# Side-chain changes at an antibody interface with a Pseudomonas DUF600 protein

The target was a DUF600 family protein from Pseudomonas, possibly a single domain of it, with the sequence: MSTDQGIYQGLGEILSAIAPQQAQWVSVEVELSPTGDHAKLFYDYQTEGSEPQWFVPEPARVDHDIRLLLIKLRAYFAGNNLFEQGKPWTRCMIKLDLQTGKFAADFKYE

The starting binder was an antibody Fv with the following heavy-chain and light-chain variable domains: VH: QVQLVQSGAEVKKPGASVKVSCKASGYTDQFRFLNWVRQATGQGLEWMGWMNPRFAVPGYAQKFQGRVTMTRNTSISTAYMELSSLRSEDTAVYYCARIPDPYFEPGSEESNVWGQGTTVTVSS VL: QSVLTQPPSVSAAPGQKVTISCSGSSSNLDGYGVYWYQQLPGTAPKLLIYSNDQRPSGIPDRFSGSKSGTSATLGITGLQTGDEADYYCGTWDLDIVITYVFGGGTKLTVL

Residues are numbered sequentially along each chain, without an antibody numbering scheme. The site lay mainly on two helical stretches of the target, one running from Gly6 to Ile18 and the other presenting Arg61, Val62, Asp65, Leu69 and Lys72. Loop and strand residues, including Ala19, Pro20, Leu96 and Leu98, completed it. All structures and effects on binding described here came from prediction, not from laboratory measurement.

## 1. Light-chain L94F

The light-chain L94F variant was set against the starting design, and its predicted binding was indistinguishable. Leu94, in CDR-L3, rested against target Asp65 and Leu69. Phenylalanine kept these contacts and reached target Leu68, but neighbouring light-chain Asp95 lost its backbone hydrogen bond to target Lys72. Gains and losses may have cancelled, and the change was not kept.

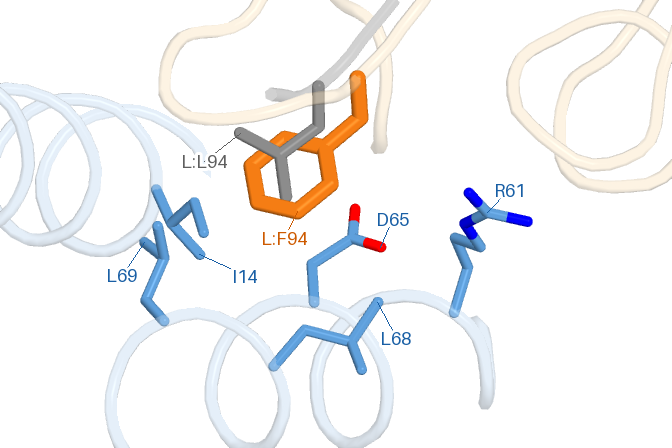
Light-chain L94F near target Asp65, Leu68 and Leu69, with the old side chain in gray, the new one in orange and target residues in blue. These views use one predicted model apiece and draw its polar contacts as dashes; the text follows the consensus of the predictions, so the two can differ.

## 2. Heavy-chain R32I

Introducing R32I into the heavy chain decreased its predicted affinity for the target. Arg32, in CDR-H1, only grazed target Ala17, and isoleucine made no lasting contact, although heavy-chain Phe33 now settled against that alanine. These small differences did not explain the decline. Arginine was retained.

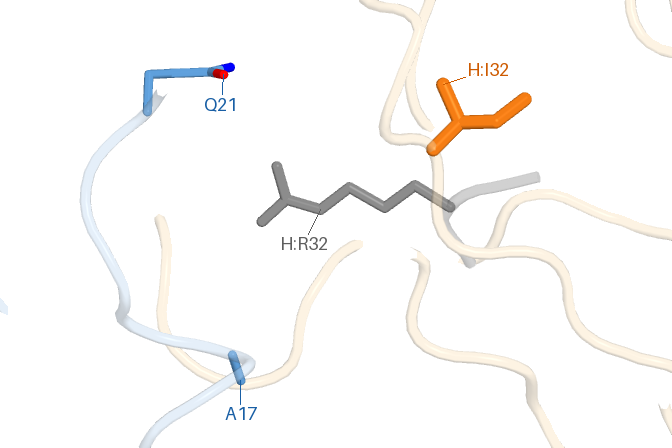
Heavy-chain R32I with target Ala17 and Gln21.

## 3. Heavy-chain Y103N

The heavy-chain Y103N variant's engagement with the target was predicted to fade sharply. Tyr103, in CDR-H3, had bridged the helices, lying against target Ile14, Ala17, Ile18, Arg61, Val62 and Asp65 and forming a hydrogen bond to Asp65. The variant could not be placed reliably on the target, so its contacts were unknown. Asparagine was probably too short and polar to replace a ring covering this largely hydrophobic patch, and tyrosine stayed.

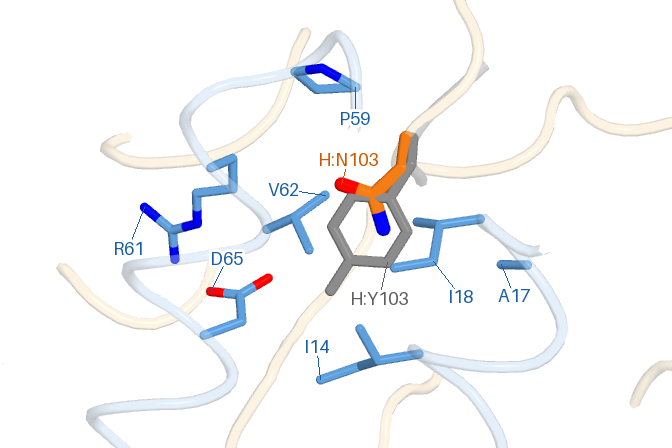
Heavy-chain Y103N, laid onto the earlier design's pose, among target Ile14, Ala17, Ile18, Arg61, Val62 and Asp65.

## 4. Light-chain I98V

Compared with the starting design, the light-chain I98V variant was far inferior in predicted binding. Ile98, in CDR-L3, pressed against target Glu13 and hydrogen-bonded to it through the backbone. Valine, one carbon smaller, scarcely reached the glutamate, and the bond disappeared. This suggested that side-chain packing helped hold the backbone in a bonding position. The change was discarded.

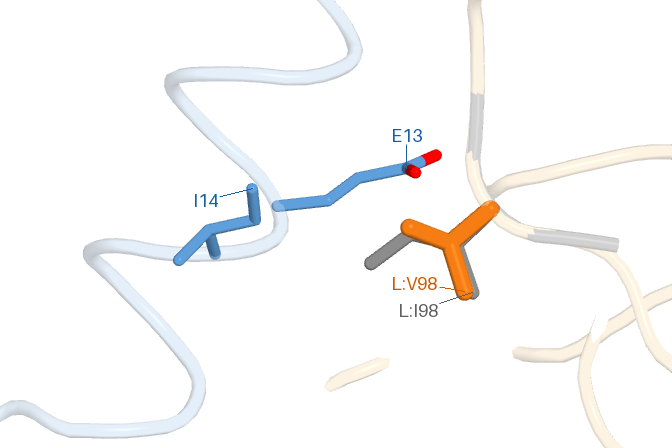
Light-chain I98V with target Glu13 and Ile14.

## 5. Light-chain V97T

Introducing V97T into the light chain greatly increased the computed affinity. In CDR-L3, both valine and threonine lay against target Gly6 and Gln9, while elsewhere light-chain Ser26 gained a backbone hydrogen bond to target Arg61. Threonine has nearly the shape of valine but carries a hydroxyl in place of a methyl, which may have suited the polar surroundings of the glutamine. The local contacts did not account for so large a gain. This variant became the best design so far.

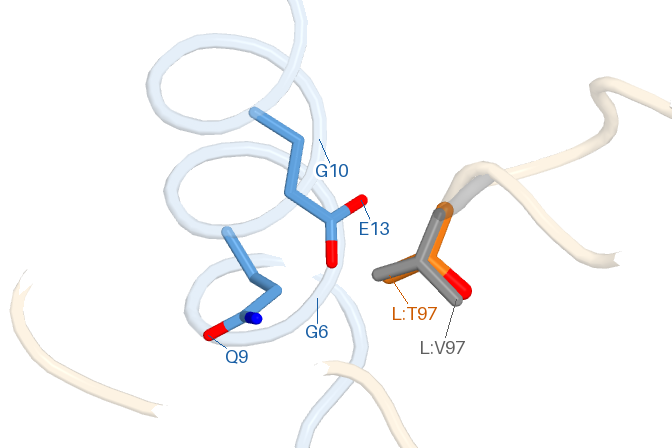
Light-chain V97T beside target Gly6, Gln9, Gly10 and Glu13.

## 6. Heavy-chain N52F

With heavy-chain N52F, modelled engagement fell far below that of the best design so far. Asn52, in CDR-H2, formed a hydrogen bond to target Ser16. Phenylalanine touched target Glu13 and Ser16 but had no polar group to preserve the bond. A bulky ring was apparently a poor exchange beside these polar residues, and the change was dropped.

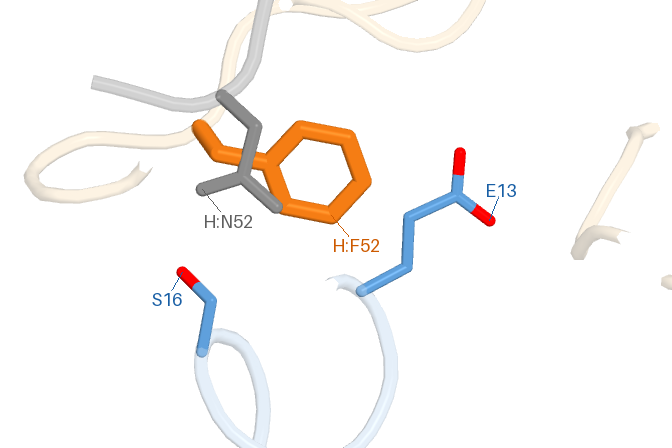
Heavy-chain N52F with target Glu13 and Ser16.

## 7. Light-chain W92Y

The light-chain W92Y variant was set against the best design so far, and its predicted binding was inferior. Neither residue at this CDR-L3 position made consistent contact with the target, yet the backbone hydrogen bond from light-chain Ser26 to target Arg61 was lost. The larger tryptophan ring may have acted indirectly by supporting the light-chain loops, and it was retained.

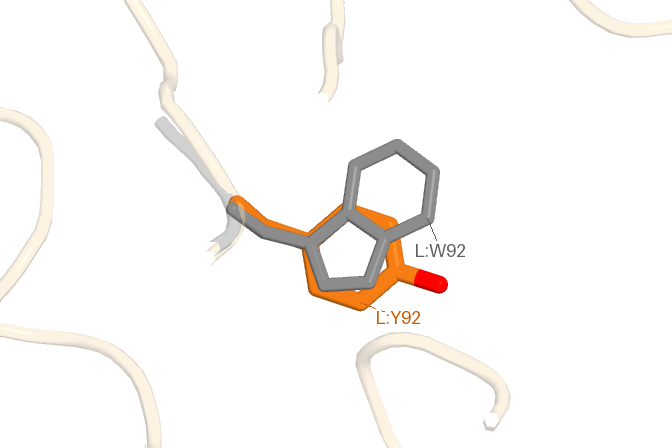
Light-chain W92Y, with no target residue near enough to be drawn.

## 8. Heavy-chain W50F

Introducing W50F into the heavy chain increased the predicted affinity. Both aromatic residues at this CDR-H2 position rested on target Glu13, and the differences lay elsewhere. Heavy-chain Phe33 and Val57 gained contact with target Ala17 and Gln9, respectively, and light-chain Ile96 reached target Lys72. The smaller ring may have let the surrounding loops sit closer. The variant, carrying both light-chain V97T and heavy-chain W50F, became the best design so far.

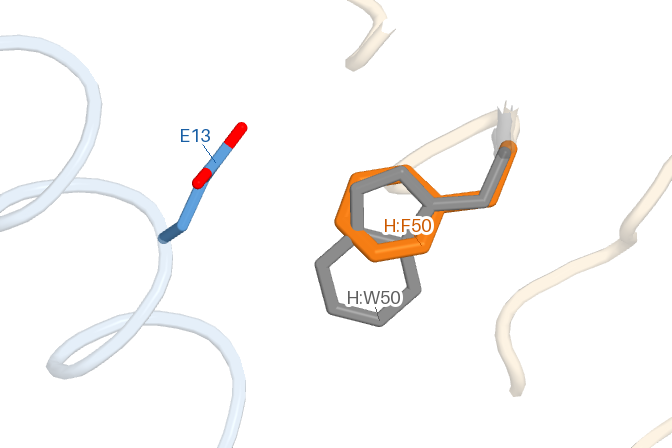
Heavy-chain W50F beside target Glu13.

## 9. Heavy-chain F55S

The heavy-chain F55S variant's engagement was expected to remain steady. Phe55, in CDR-H2, covered target Gln9, Gly12, Glu13 and Leu96, whereas serine merely brushed target Ser16 and Leu98. Nearby heavy-chain contacts with target Gln9 and Glu13 also lapsed, while light-chain Thr97 reached target Gly10. The contacts did not explain why so much packing could be spared. Without a gain, the change was not carried forward.

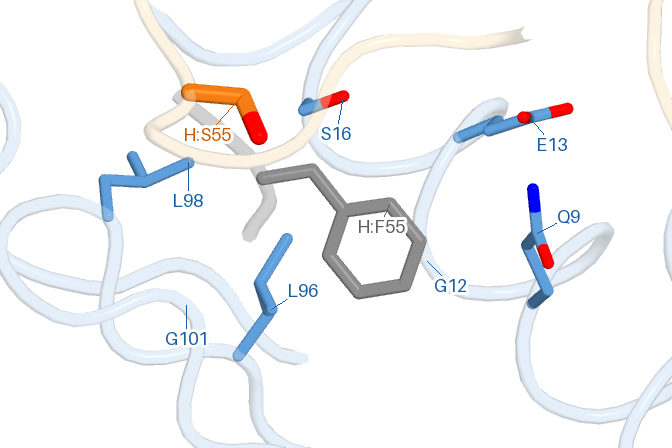
Heavy-chain F55S among target Gln9, Gly12, Glu13, Ser16, Leu96 and Leu98.

## 10. Heavy-chain N52F alongside Phe50

Heavy-chain N52F was compared with the best design so far, which now contained heavy-chain Phe50, and its computed binding was inferior. The hydrogen bond from Asn52 to target Ser16 gave way to ring packing against target Glu13. Heavy-chain Pro53 gained a backbone hydrogen bond to that serine, but heavy-chain Arg54 lost its bond to the serine's backbone. Declines in both backgrounds suggested a preference for a small polar side chain, and asparagine stayed.

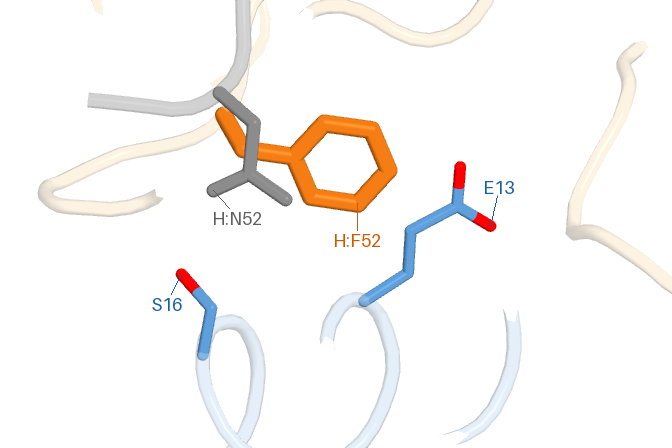
Heavy-chain N52F shown next to target Glu13 and Ser16.

## 11. Light-chain Y32R

Introducing Y32R into the light chain left the predicted affinity essentially unchanged. Tyr32, in CDR-L1, lay along target Arg61 and hydrogen-bonded to target Asp65. Arginine preserved the packing and formed a salt bridge with the aspartate, but also brought its positive charge close to target Arg61. Attraction and repulsion plausibly offset each other, and the change was not adopted.

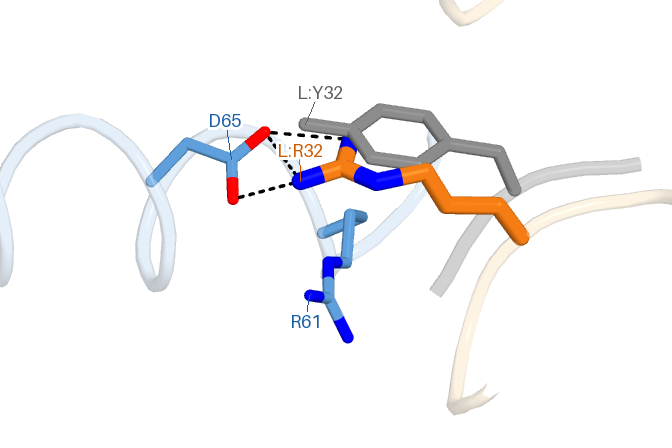
Light-chain Y32R with target Arg61 and Asp65.

## 12. Light-chain L94F in the updated background

The light-chain L94F variant's engagement was predicted to weaken relative to the best design so far. As before, the ring added target Leu68 to the contacts with Asp65 and Leu69, and light-chain Asp95 lost its backbone bond to target Lys72. This time, light-chain Ser26 also lost its bond to target Arg61, and heavy-chain Tyr103 parted from target Ile18. The Ser26 bond had been absent from the starting design, which may explain why the same bulk now carried a cost. Leucine was kept.

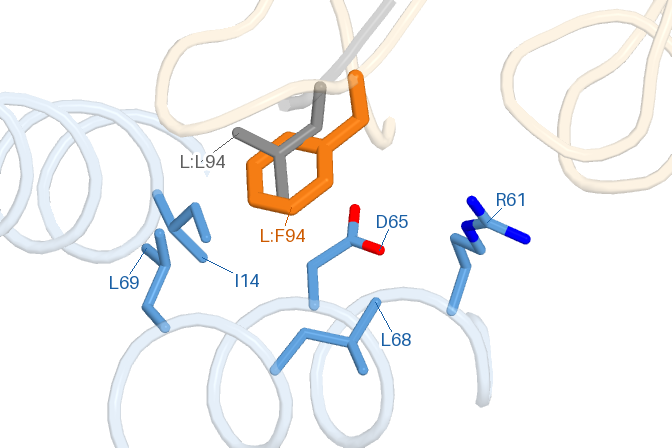
Light-chain L94F among target Ile14, Arg61, Asp65, Leu68 and Leu69.

## 13. Heavy-chain A56E

Set against the best design so far, the heavy-chain A56E variant was far inferior in modelled binding. Ala56, in CDR-H2, made only glancing contact with target Thr100 and Gly101, and glutamate found no stable partner. Heavy-chain Arg54 lost its bond to the backbone of target Ser16, and heavy-chain Phe55 left target Gln9 and Gly12. The longer, charged side chain may have unsettled the whole loop. The change was discarded.

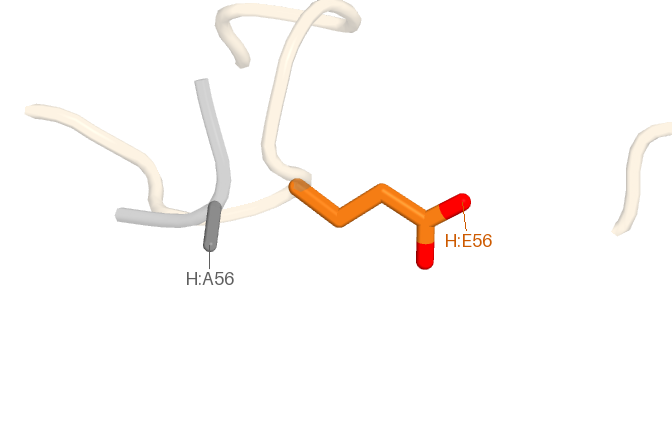
Heavy-chain A56E, with the old binder laid onto the new pose and no target residue near enough to be drawn.

## 14. Heavy-chain R54N

Introducing R54N into the heavy chain decreased the expected affinity. Arg54, in CDR-H2, hydrogen-bonded to the backbone of target Ser16, Ala19 and Pro20 and leaned on target Ala19 and Leu98. Asparagine bonded to and touched only the serine. Arginine's length and hydrogen-bond donors probably suited the carbonyl groups exposed at the end of the target helix, and it was retained.

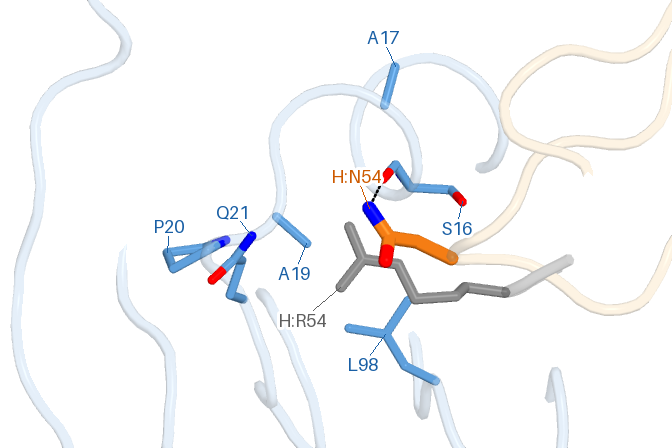
Heavy-chain R54N near target Ser16, Ala19, Pro20 and Leu98.

## 15. Light-chain L94I

The light-chain L94I variant's engagement was predicted to fall steeply. Isoleucine kept leucine's contact with target Asp65 but exchanged target Leu69 for Ile14, and light-chain Ile96 lost contact with target Lys72. Leucine and isoleucine share a size but branch at different carbons. Together with the phenylalanine trials, this suggested that shape mattered here beyond hydrophobicity alone. Leucine again stayed.

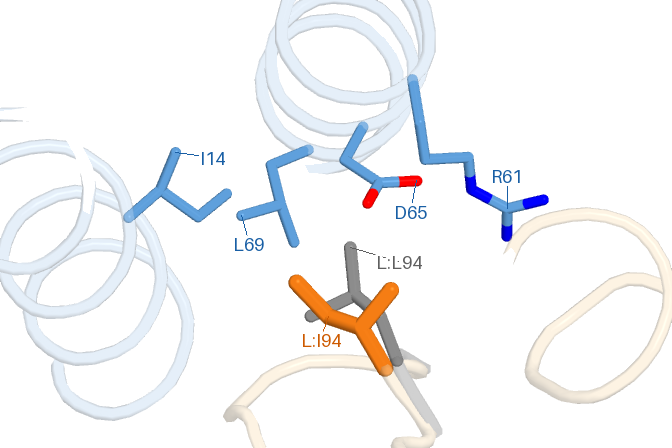
Light-chain L94I with target Ile14, Arg61, Asp65 and Leu69.

## 16. Light-chain G31W

The light-chain G31W variant was weighed against the best design so far, and its predicted binding was far inferior. Gly31, in CDR-L1, hardly met target Arg61, whereas tryptophan lay against target Arg61 and His64 and hydrogen-bonded to His64 and Asp65. However, light-chain Ser26 lost its bond to target Arg61, and light-chain Ile96 separated from target Lys72. The loop may have depended on glycine's small size or backbone freedom more than it benefited from the added contacts. The change was dropped.

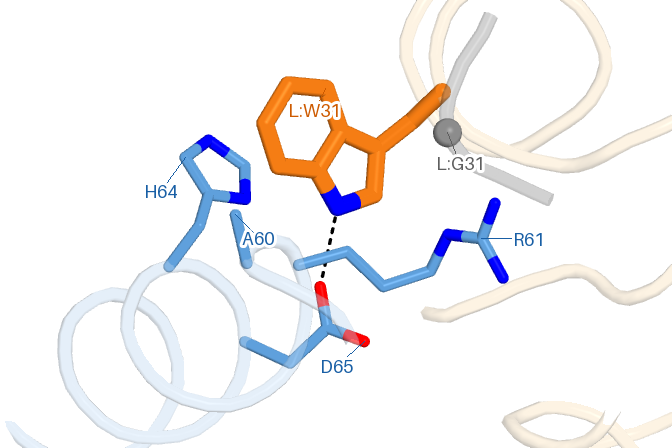
Light-chain G31W beside target Ala60, Arg61, His64 and Asp65.

## 17. Light-chain S26Y

Introducing S26Y into the light chain left the computed affinity about the same. Ser26, in CDR-L1, bonded to target Arg61 through its backbone, and tyrosine preserved that interaction. It also added packing and a hydrogen bond with target His64, which perhaps offered little advantage over contact with water. Serine was retained.

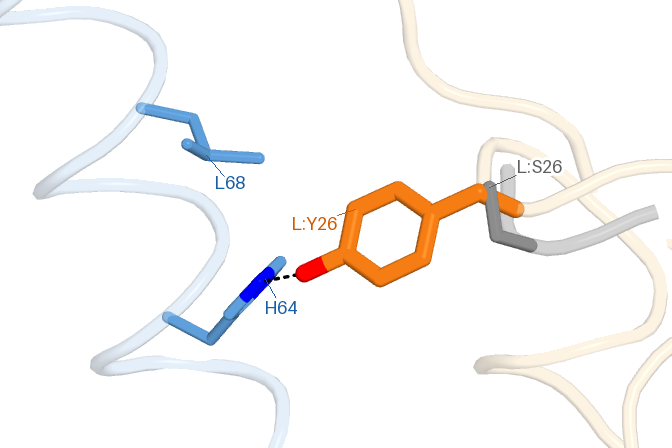
Light-chain S26Y with target His64 and Leu68.

## The resulting design and the target's preferences

The best design overall combined light-chain V97T with heavy-chain W50F. It was predicted to bind far better than the starting design, and its interface was modelled with confidence.

Its sequence was: VH: QVQLVQSGAEVKKPGASVKVSCKASGYTDQFRFLNWVRQATGQGLEWMGFMNPRFAVPGYAQKFQGRVTMTRNTSISTAYMELSSLRSEDTAVYYCARIPDPYFEPGSEESNVWGQGTTVTVSS VL: QSVLTQPPSVSAAPGQKVTISCSGSSSNLDGYGVYWYQQLPGTAPKLLIYSNDQRPSGIPDRFSGSKSGTSATLGITGLQTGDEADYYCGTWDLDITITYVFGGGTKLTVL

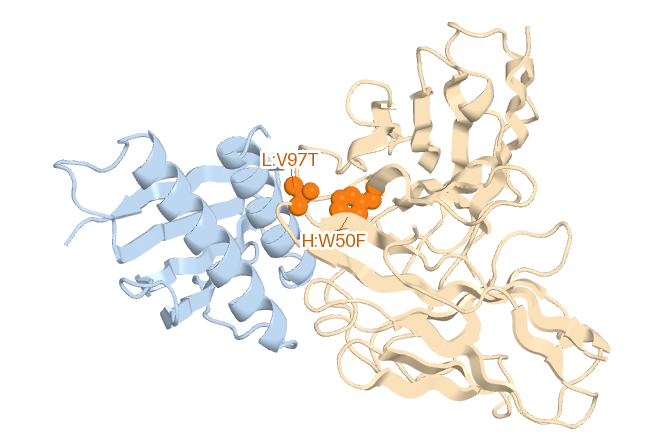
The whole final complex, with the target in pale blue, the binder in pale orange and the side chains changed by light-chain V97T and heavy-chain W50F as orange spheres.

In the heavy chain, the predictions favored tyrosine at position 103, spanning the hydrophobic patch between the target helices and bonding to target Asp65. Around target Ser16 and the loop beyond it, they favored a compact hydrogen-bonding asparagine at heavy-chain position 52 and a long arginine at 54. Phenylalanine was preferred to tryptophan at 50, and alanine to glutamate at 56.

In the light chain, the predictions favored closely fitted side chains in CDR-L3: leucine at 94 against target Asp65 and Leu69, threonine at 97 against target Gly6 and Gln9, and isoleucine at 98 against target Glu13. Light-chain positions 26 and 32, like heavy-chain position 55, tolerated the replacement tried without benefiting from it.

The predictions argued against bulky rings at light-chain position 31 and heavy-chain position 52, a small polar residue at heavy-chain position 103, and even modest reshaping of light-chain Leu94 or Ile98. They also favored leaving heavy-chain Arg32 and light-chain Trp92 in place, although neither had much direct contact with the target. Overall, they favored subtle changes that preserved the existing hydrogen bonds over larger side chains that simply touched more of the target.